The target is a bacterial DUF5655 domain-containing protein.

Target sequence: MLRDRPPAVIEVYRAIESFINNLGKVETVARDRYVLFRSRRIFVDLSIMQDAVRLVIHLGRRVDNPAFIKIVADSKQVSHVVKITSLAEVKQFEPLLTEAYTFSLG

Starting minibinder: DEEEIFKRAFKIIKNLVAENGDEDDEKSFEEKIYDQFVLYLEYLGIQISPDKQKSIFKSIFNYLISQ

Folding the sequences together gives this model.
């Protein structure tokens, strides 16, 4: 249920969701406050928080970006966590979302 | 064997807890980690029954959050 979040945050959440769903054949596990995007593997975890949208982007490499608040690596992937609040930030991360999808196919 | 499965599950869940430690909703936090654990096992081809998935998850998750 997203209706208890600020409209601006909901707008960002919906924009990311729309962008990812248009990358190709994407499966989802959707719950009240998050959606997991999967092809062969989960490549994005999209959550709505009180004042921000929280993205986890799973890549095959470490990406150094000061916006990432956490980077967690294992033998199969590197998970990058960012909180965003604007459509400009959505645009900023679109290349990495695309890369994550491509990585999830291989 | 069961010891190896438990070790792999522990590592997966530990990383998911670390990845998600800033969640502001406890219900969503546990549910999301469980969903991701199940799907990651599927991706890795680790076949364990749903009941065992739940049991292993709860044991490890409760241990980790009690730290």
């Amino acid at each position: 249920m997203l209706r208890d979040r600020p409209p601006a945050v909901i707008e960002v959440y919906r924009a990311i969701e729309s962008f990812i769903n248009n990358l190709g054949k994407v499966e989802t596990v959707a719950r009240d406050r998050y959606v997991l995007f999967r092809s062969r593997r989960i490549f994005v975890d999209l959550s709505i928080m009180q004042d921000a949208v929280r993205l986890v982007i799973h890549l095959g490499r470490r990406v150094d970006n000061p916006a990432f608040i956490k980077i967690v690596a294992d033998s199969k992937q590197v998970s990058h966590v960012v909180k965003i609040t604007s459509l400009a930030e959505v645009k900023q991360f679109e290349p990495l979302l695309t890369e994550a999808y491509t990585f999830s196919l291989g | 064997d069961e010891e190896e499965i438990f070790k792999r599950a522990f590592k997966i869940i530990k990383n998911l807890v670390a990845e998600n430690g800033d969640e502001d909703d406890e219900k969503s936090f546990e549910e999301k980690i469980y969903d991701q654990f199940v799907l990651y096992l599927e991706y890795l081809g680790i076949q364990i029954s749903p009941d065992k998935q739940k049991s292993i998850f709860k044991s490890i998750f409760n241990y980790l959050i009690s730290q």

All structures and changes in binding described here are computed, and none has been confirmed by measurement.

## Mutant 1: position 21

Serine goes in place of Gly21, in the binder loop after helix 1, where glycine only grazes target Lys70. In the prediction, this seems favorable to binding. Ser21 hydrogen-bonds to Lys70, probably helping to secure the loop, and binder Asp22 now packs against target Lys83. This becomes the working design.

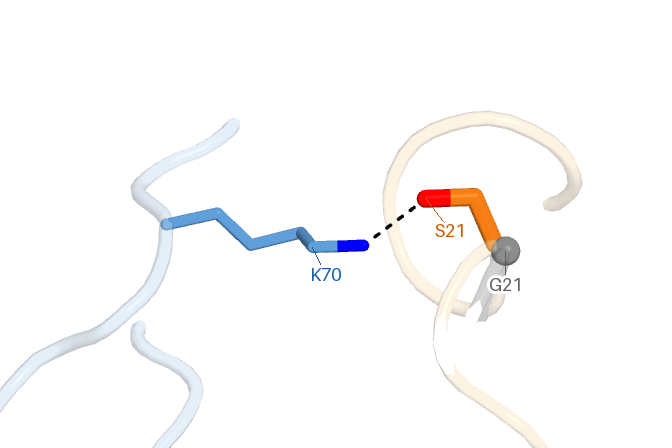
Serine in place of Gly21 beside target Lys70, with the old side chain gray, the new one orange and target residues blue. In every panel, a dashed line is a polar contact in that particular model; the description keeps to bonds found in a majority of the models.

## Mutant 2: positions 19, 23 and 31

Isoleucines replace Glu19 and Glu23, and aspartate replaces Glu31. On helix 1, Glu19 touches target Val56 and Ser79 and sits near the like-charged Asp45. Loop residue Glu23 brushes target Ser47 and Arg54, while Glu31 on helix 2 pairs with target Arg31 and lies against Tyr34.

This mutant is predicted to bind about as tightly as the working design, which stays. Ile19 adds packing with target Val72 and Ile23 rests on Arg54, but Asp31 loses the salt bridge. Gains and losses may cancel.

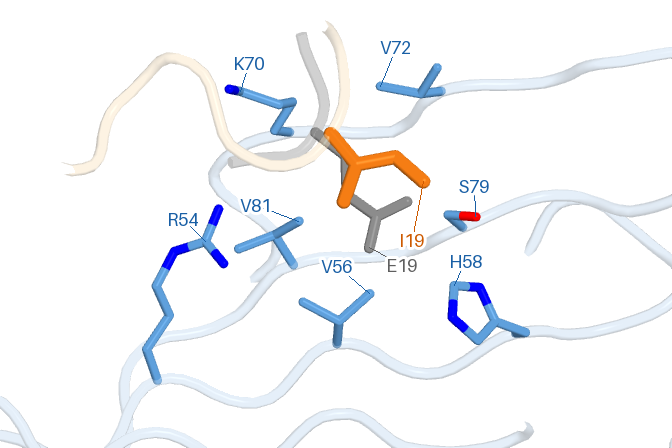
Isoleucine in place of Glu19, with target Arg54, Val56, Lys70, Val72 and Ser79.

## Mutant 3: position 19

Isoleucine in place of Glu19, the acid against target Val56 and Ser79, now comes alone. It is expected to leave affinity intact and is not kept. Ile19 suits target Val56 and Val72 and removes the repulsion with Asp45, but losing the hydrogen bond to Ser79 and some of binder Asp22's packing may offset that.

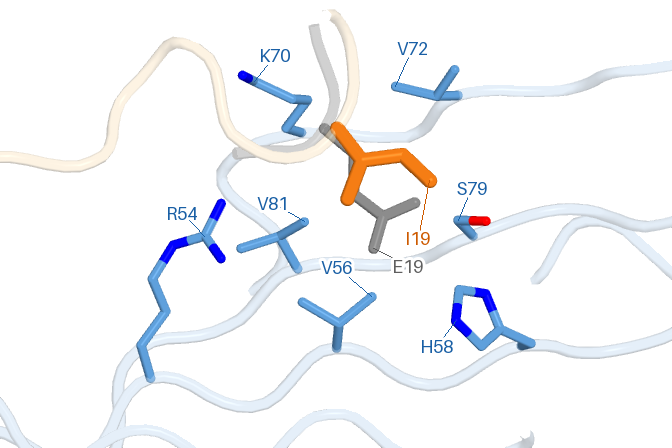
Isoleucine in place of Glu19, among target Val56, Val72, Ser79 and Val81.

## Mutant 4: position 32

Isoleucine replaces Lys32 on helix 2, which lies along target Tyr34, pairs with Asp45 and hydrogen-bonds to Ser47. Predicted affinity stands far below that of the working design. The binder shifts, and Ile32 finds no stable partner. In this version of the binder, the lysine apparently helps hold helix 2 in position.

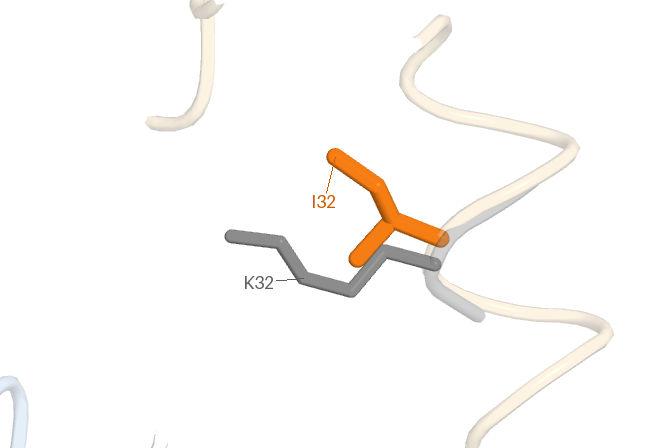
Isoleucine in place of Lys32, with the old binder laid onto the new pose and no target residue close enough to draw.

## Mutant 5: position 35

Threonine replaces Asp35, a helix 2 residue that forms a salt bridge with target Arg31 and a hydrogen bond with Tyr34. The modelled binder engages the target far less tightly than the working design does. It docks differently, with Thr35 over by target Val72 and Asp74, suggesting that the carboxylate anchors the original arrangement.

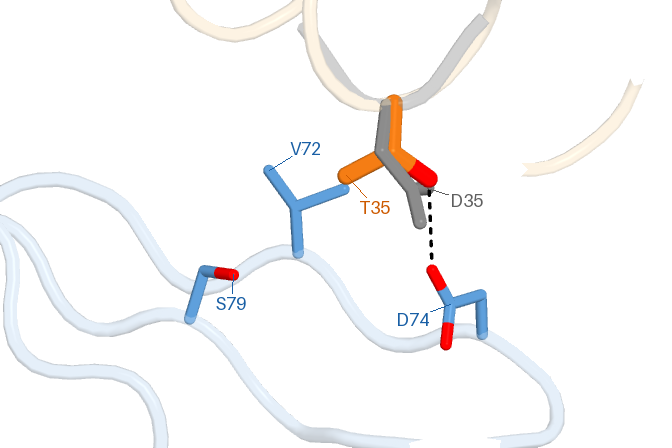
Threonine in place of Asp35 near target Val72, Asp74 and Ser79, with the old binder laid onto the new pose.

## Mutant 6: positions 19, 28 and 36

Isoleucine replaces Glu19, beside target Val56 and Ser79. On helix 2, leucine replaces Ser28, which touches target Tyr34, and serine replaces Gln36, which packs against target Leu36 and Ile42. Computationally, the combination appears to favor binding, and it becomes the working design.

Ile19 again reaches target Val72, Leu28 offers Tyr34 a larger greasy surface, and Ser36 largely withdraws, while binder Lys32 gains packing with target Leu36. Since Ile19 alone made no difference, the helix 2 changes probably contribute, though their shares cannot be separated.

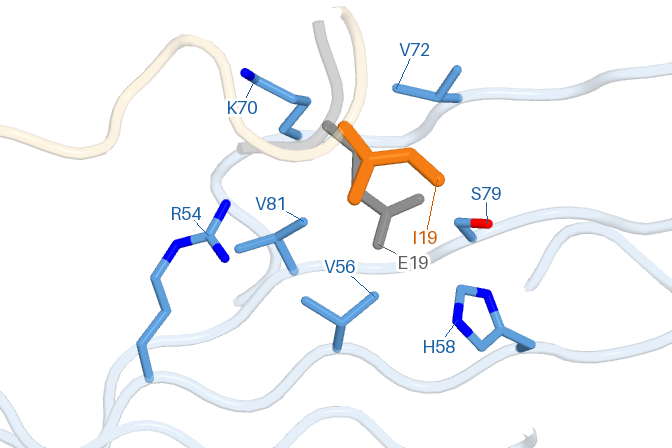
Isoleucine in place of Glu19, with target Arg54, Val56, Lys70 and Val72.

## Mutant 7: positions 15, 32 and 35

Arginine replaces Asn15, which hydrogen-bonds from helix 1 to target Asp74. Tyrosine replaces Lys32, the partner of target Asp45, and threonine replaces Asp35, the partner of target Arg31. The mutant is predicted to bind far less tightly than the working design.

Arg15 gains a salt bridge to Asp74, but Tyr32 and Thr35 trade theirs for hydrogen bonding alone, to target Asp45 and Tyr34 respectively. Thr35 is the natural suspect, having been costly by itself.

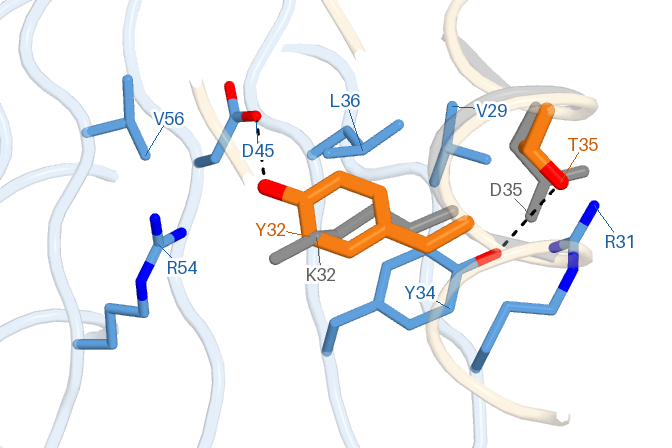
Tyrosine in place of Lys32 and threonine in place of Asp35, with target Arg31, Tyr34, Leu36 and Asp45.

## Mutant 8: positions 22, 40 and 42

Tyrosine replaces loop residue Asp22, which pairs with target Arg54 and Lys70. On helix 2, leucine replaces Tyr40, which touches target Ile42 and Gln77, and glycine replaces Glu42, the partner of target Arg38. These changes are expected to lower affinity. None of the new residues holds a lasting contact. Removing acids that face basic target residues is a plausible cause, and glycine may also loosen the helix.

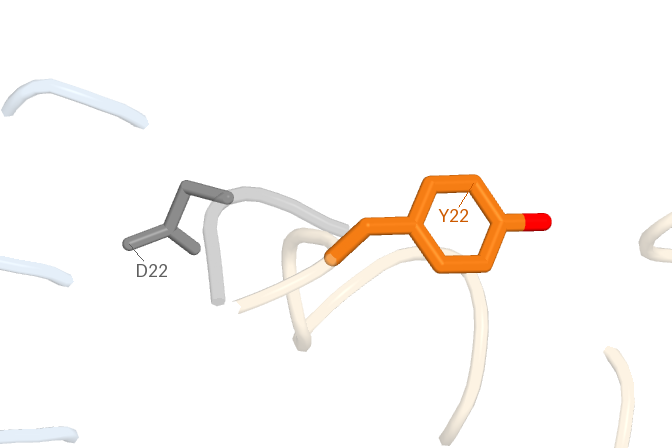
Tyrosine in place of Asp22, with the old binder laid onto the new pose and no target residue near enough to draw.

## Mutant 9: position 23

Isoleucine replaces loop residue Glu23, which by now forms a salt bridge with target Arg54. Computed affinity stands above that of the working design, so Ile23 is carried forward. It packs against Arg54, whose long side chain offers nonpolar surface. With binder Asp22 already pairing with that arginine, packing may be worth more than another acid. The same change gave no net gain in mutant 2, so its surroundings seem to matter.

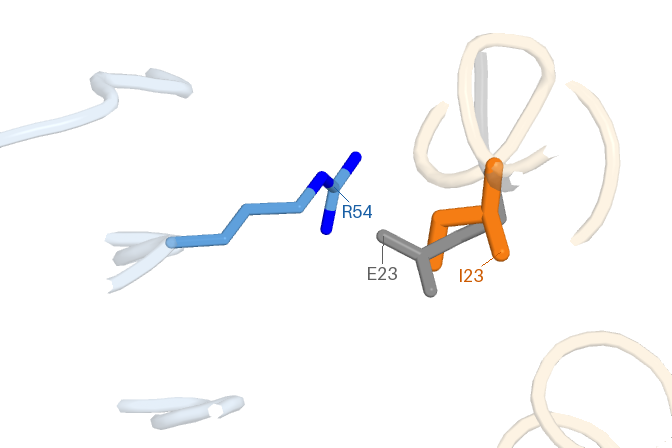
Isoleucine in place of Glu23, against target Arg54.

## Mutant 10: positions 18, 21 and 28

Tyrosine replaces Ala18 on helix 1, which touches target Val72 and bonds to Lys70 through the backbone. Aspartate replaces Ser21, also bonded to Lys70, and glutamine replaces Leu28, which lies on target Arg33 and Tyr34. The binder is predicted to engage the target far less tightly than the working design does.

Tyr18 keeps alanine's contacts and Asp21 pairs with Lys70, but Gln28 leaves Tyr34, holding only Arg33, and binder Asn15 loses target Asp74. Lost hydrophobic packing and a bulky ring at 18 could both contribute.

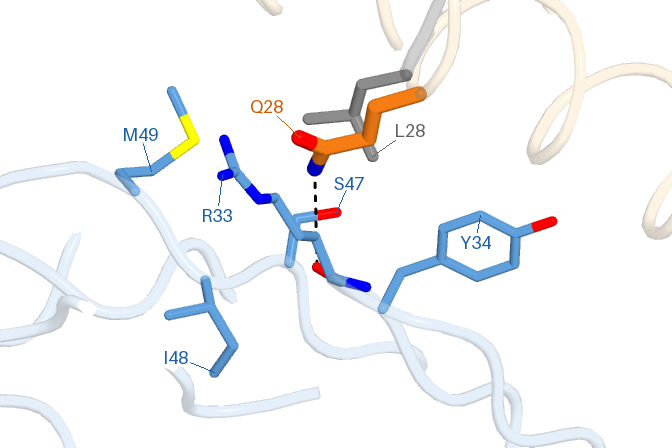
Glutamine in place of Leu28, near target Arg33, Tyr34 and Met49.

## Mutant 11: position 51

Glutamate replaces Asp51 on helix 3, which has no lasting contact with the target. In the model this seems inconsequential for binding, and it is not kept. Glu51 carries the same charge and likewise stays clear of the interface.

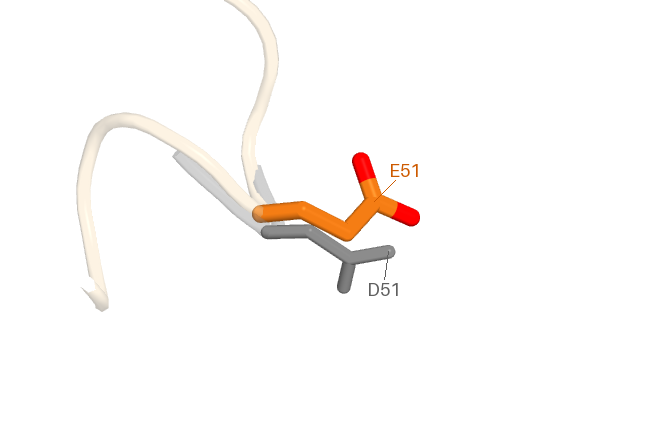
Glutamate in place of Asp51, with no target residue within drawing range.

## Mutant 12: positions 15, 28 and 35

Glutamate replaces Asn15, beside target Asp74; isoleucine replaces Leu28, on target Arg33 and Tyr34; and lysine replaces Asp35, the partner of target Arg31. The mutant is predicted to bind less tightly than the working design. Glu15 faces Asp74 and Lys35 faces Arg31, both like-charge pairings, while Ile28 loses Tyr34. Repulsion probably outweighs Glu15's new hydrogen bond to target Gln77.

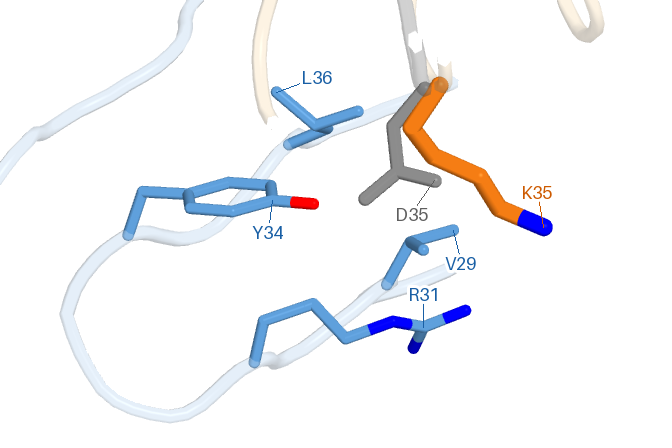
Lysine in place of Asp35, with target Val29, Arg31, Tyr34 and Leu36.

## Mutant 13: position 31

Arginine replaces Glu31, whose remaining contact is a backbone hydrogen bond with target Tyr34. The change is expected to leave affinity where it is, and Glu31 stays. Arg31 of the binder keeps that bond and adds packing on Tyr34. A main-chain contact depends little on the side chain, which may explain why charge reversal is tolerated.

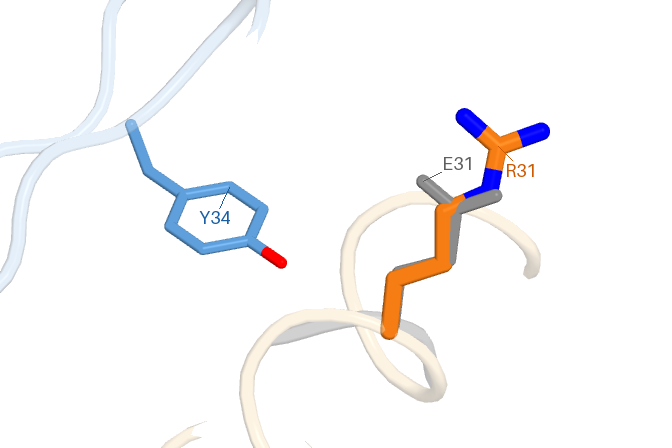
Arginine in place of binder Glu31, beside target Tyr34.

## Mutant 14: position 39

Phenylalanine replaces Leu39, which packs from helix 2 against target Val29, Leu36, Arg38 and Ile42. Predicted affinity is about level with that of the working design, so leucine stays. The ring touches the same residues, suggesting that this largely hydrophobic patch accepts extra bulk without rewarding it.

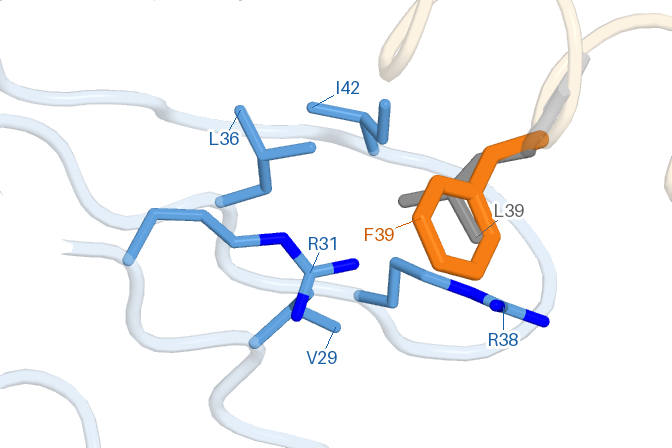
Phenylalanine in place of Leu39, among target Val29, Leu36, Arg38 and Ile42.

## Mutant 15: positions 28, 36 and 43

Threonine replaces Leu28, on target Arg33 and Tyr34. Tryptophans replace Ser36, which only skims target Leu36 and Ile42, and Tyr43, which lies on the target's loop residues Arg40 and Arg41. The modelled binder engages the target far less tightly than the working design does.

Trp36 contacts target Leu36, Ile42, Asp45 and His58, but Thr28 loses Arg33, Trp43 trades Arg40 for Lys76, and binder Asp22 and Asp25 lose salt bridges to Lys83 and Arg33. The large rings may prevent the binder from seating well.

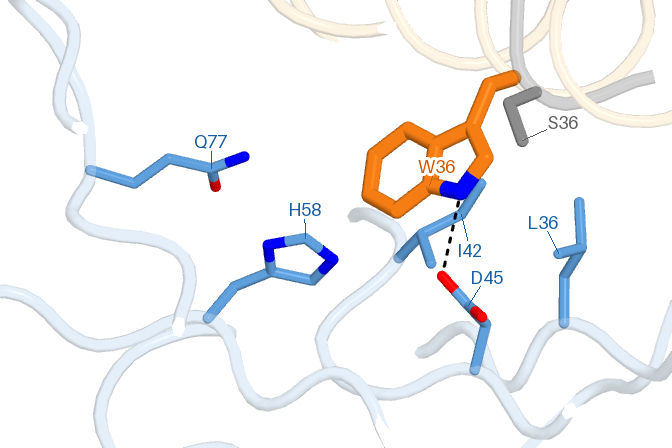
Tryptophan in place of Ser36, with target Leu36, Ile42, Asp45 and His58.

## Mutant 16: position 40

Asparagine replaces Tyr40, which packs on target Ile42 and hydrogen-bonds to Gln77. The prediction suggests this is inconsequential for binding, and Tyr40 stays. Asn40 hardly reaches Ile42 and misses Gln77, so those contacts appear to add little.

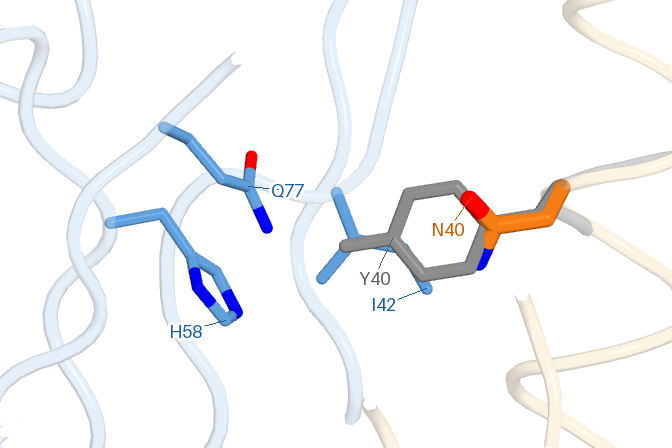
Asparagine in place of Tyr40, near target Ile42, His58 and Gln77.

## Mutant 17: positions 13, 16 and 32

Valines replace Ile13 and Leu16 on helix 1, neither in regular contact with the target. Isoleucine replaces Lys32, which touches target Tyr34, Leu36, Asp45 and Ser47, near the like-charged Arg54. The mutant is predicted to bind about as tightly as the working design and is not adopted.

The valines stay out of the interface. Ile32 packs on Tyr34 and Leu36, and relief from Arg54 may balance its lost polar contacts.

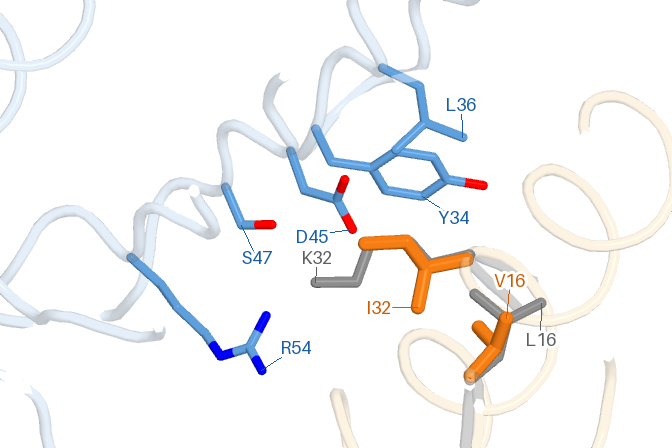
Isoleucine in place of Lys32 and valine in place of Leu16, with target Tyr34, Leu36, Asp45 and Arg54.

## Mutant 18: positions 25, 35 and 36

Tryptophan replaces loop residue Asp25, paired with target Arg33; asparagine replaces Asp35, paired with target Arg31; and methionine replaces Ser36, at the edge of target Leu36 and Ile42. Together they are expected to lower affinity. Trp25 spreads over target Arg33, Tyr34 and Ser47, Met36 packs on Leu36 and Ile42, and Asn35 still hydrogen-bonds to Tyr34. The added packing apparently cannot repay the lost salt bridges.

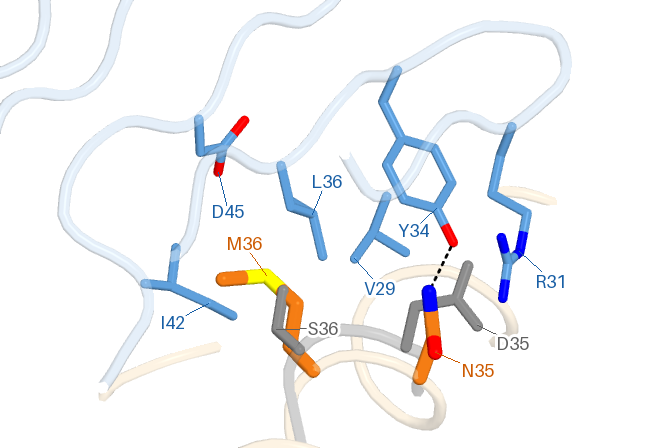
Asparagine in place of Asp35 and methionine in place of Ser36, with target Arg31, Tyr34, Leu36 and Ile42.

## Mutant 19: position 32

Isoleucine alone replaces Lys32, the partner of target Asp45 and Ser47. Computed affinity stands about level with that of the working design, which is retained. Ile32 packs on target Tyr34, so mutant 17 did not need its valines to tolerate it. The change was very costly in mutant 4, and those adopted since may hold the binder well enough to make the lysine dispensable.

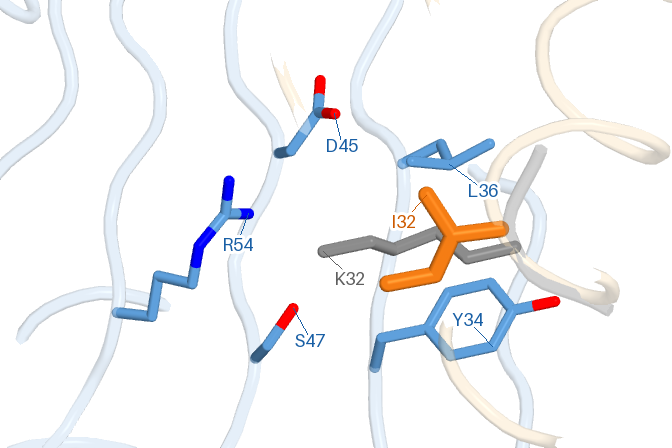
Isoleucine in place of Lys32, with target Tyr34, Leu36, Asp45, Ser47 and Arg54.

## The final design

The best design is mutant 9, carrying Ile19, Ser21, Ile23, Leu28 and Ser36. It is predicted to bind far better than the starting binder, with a confidently modelled interface.

Final sequence: DEEEIFKRAFKIIKNLVAINSDIDDEKLFEEKIYDSFVLYLEYLGIQISPDKQKSIFKSIFNYLISQ

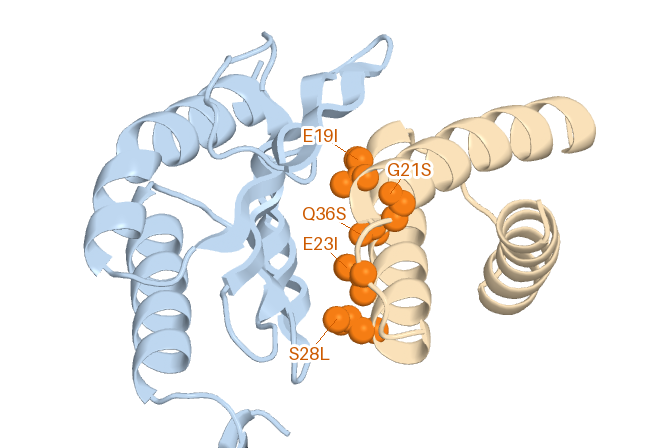
The final complex, with the target pale blue, the binder pale orange and side chains that differ from the start as orange spheres.

## What this target wants

The predictions favor acids facing the target's basic residues. The clearest case is binder Asp35 against target Arg31, since every mutant replacing it fares worse. Binder Asp22 (target Arg54, Lys70 and Lys83), Asp25 (Arg33) and Glu42 (Arg38) also look worth keeping, though they were changed only in combinations.

Around these, the models favor moderate hydrophobic side chains on the binder: isoleucine at 23 against target Arg54, leucine at 28 on Arg33 and Tyr34, and leucine or phenylalanine at 39 over Val29, Leu36 and Ile42. Isoleucine at 19 fits the target's valines but gains nothing alone. Serine at 21 usefully hydrogen-bonds to target Lys70, and Asn15 complements target Asp74. Binder Lys32 matters early and becomes replaceable later, while positions 31, 40 and 51 tolerate the changes tried singly.

The predictions argue against losing the charge at binder position 35 and, less directly, against like-charge pairings with target Arg31 or Asp74, polar residues at 28, and bulky ones at 18 or 36.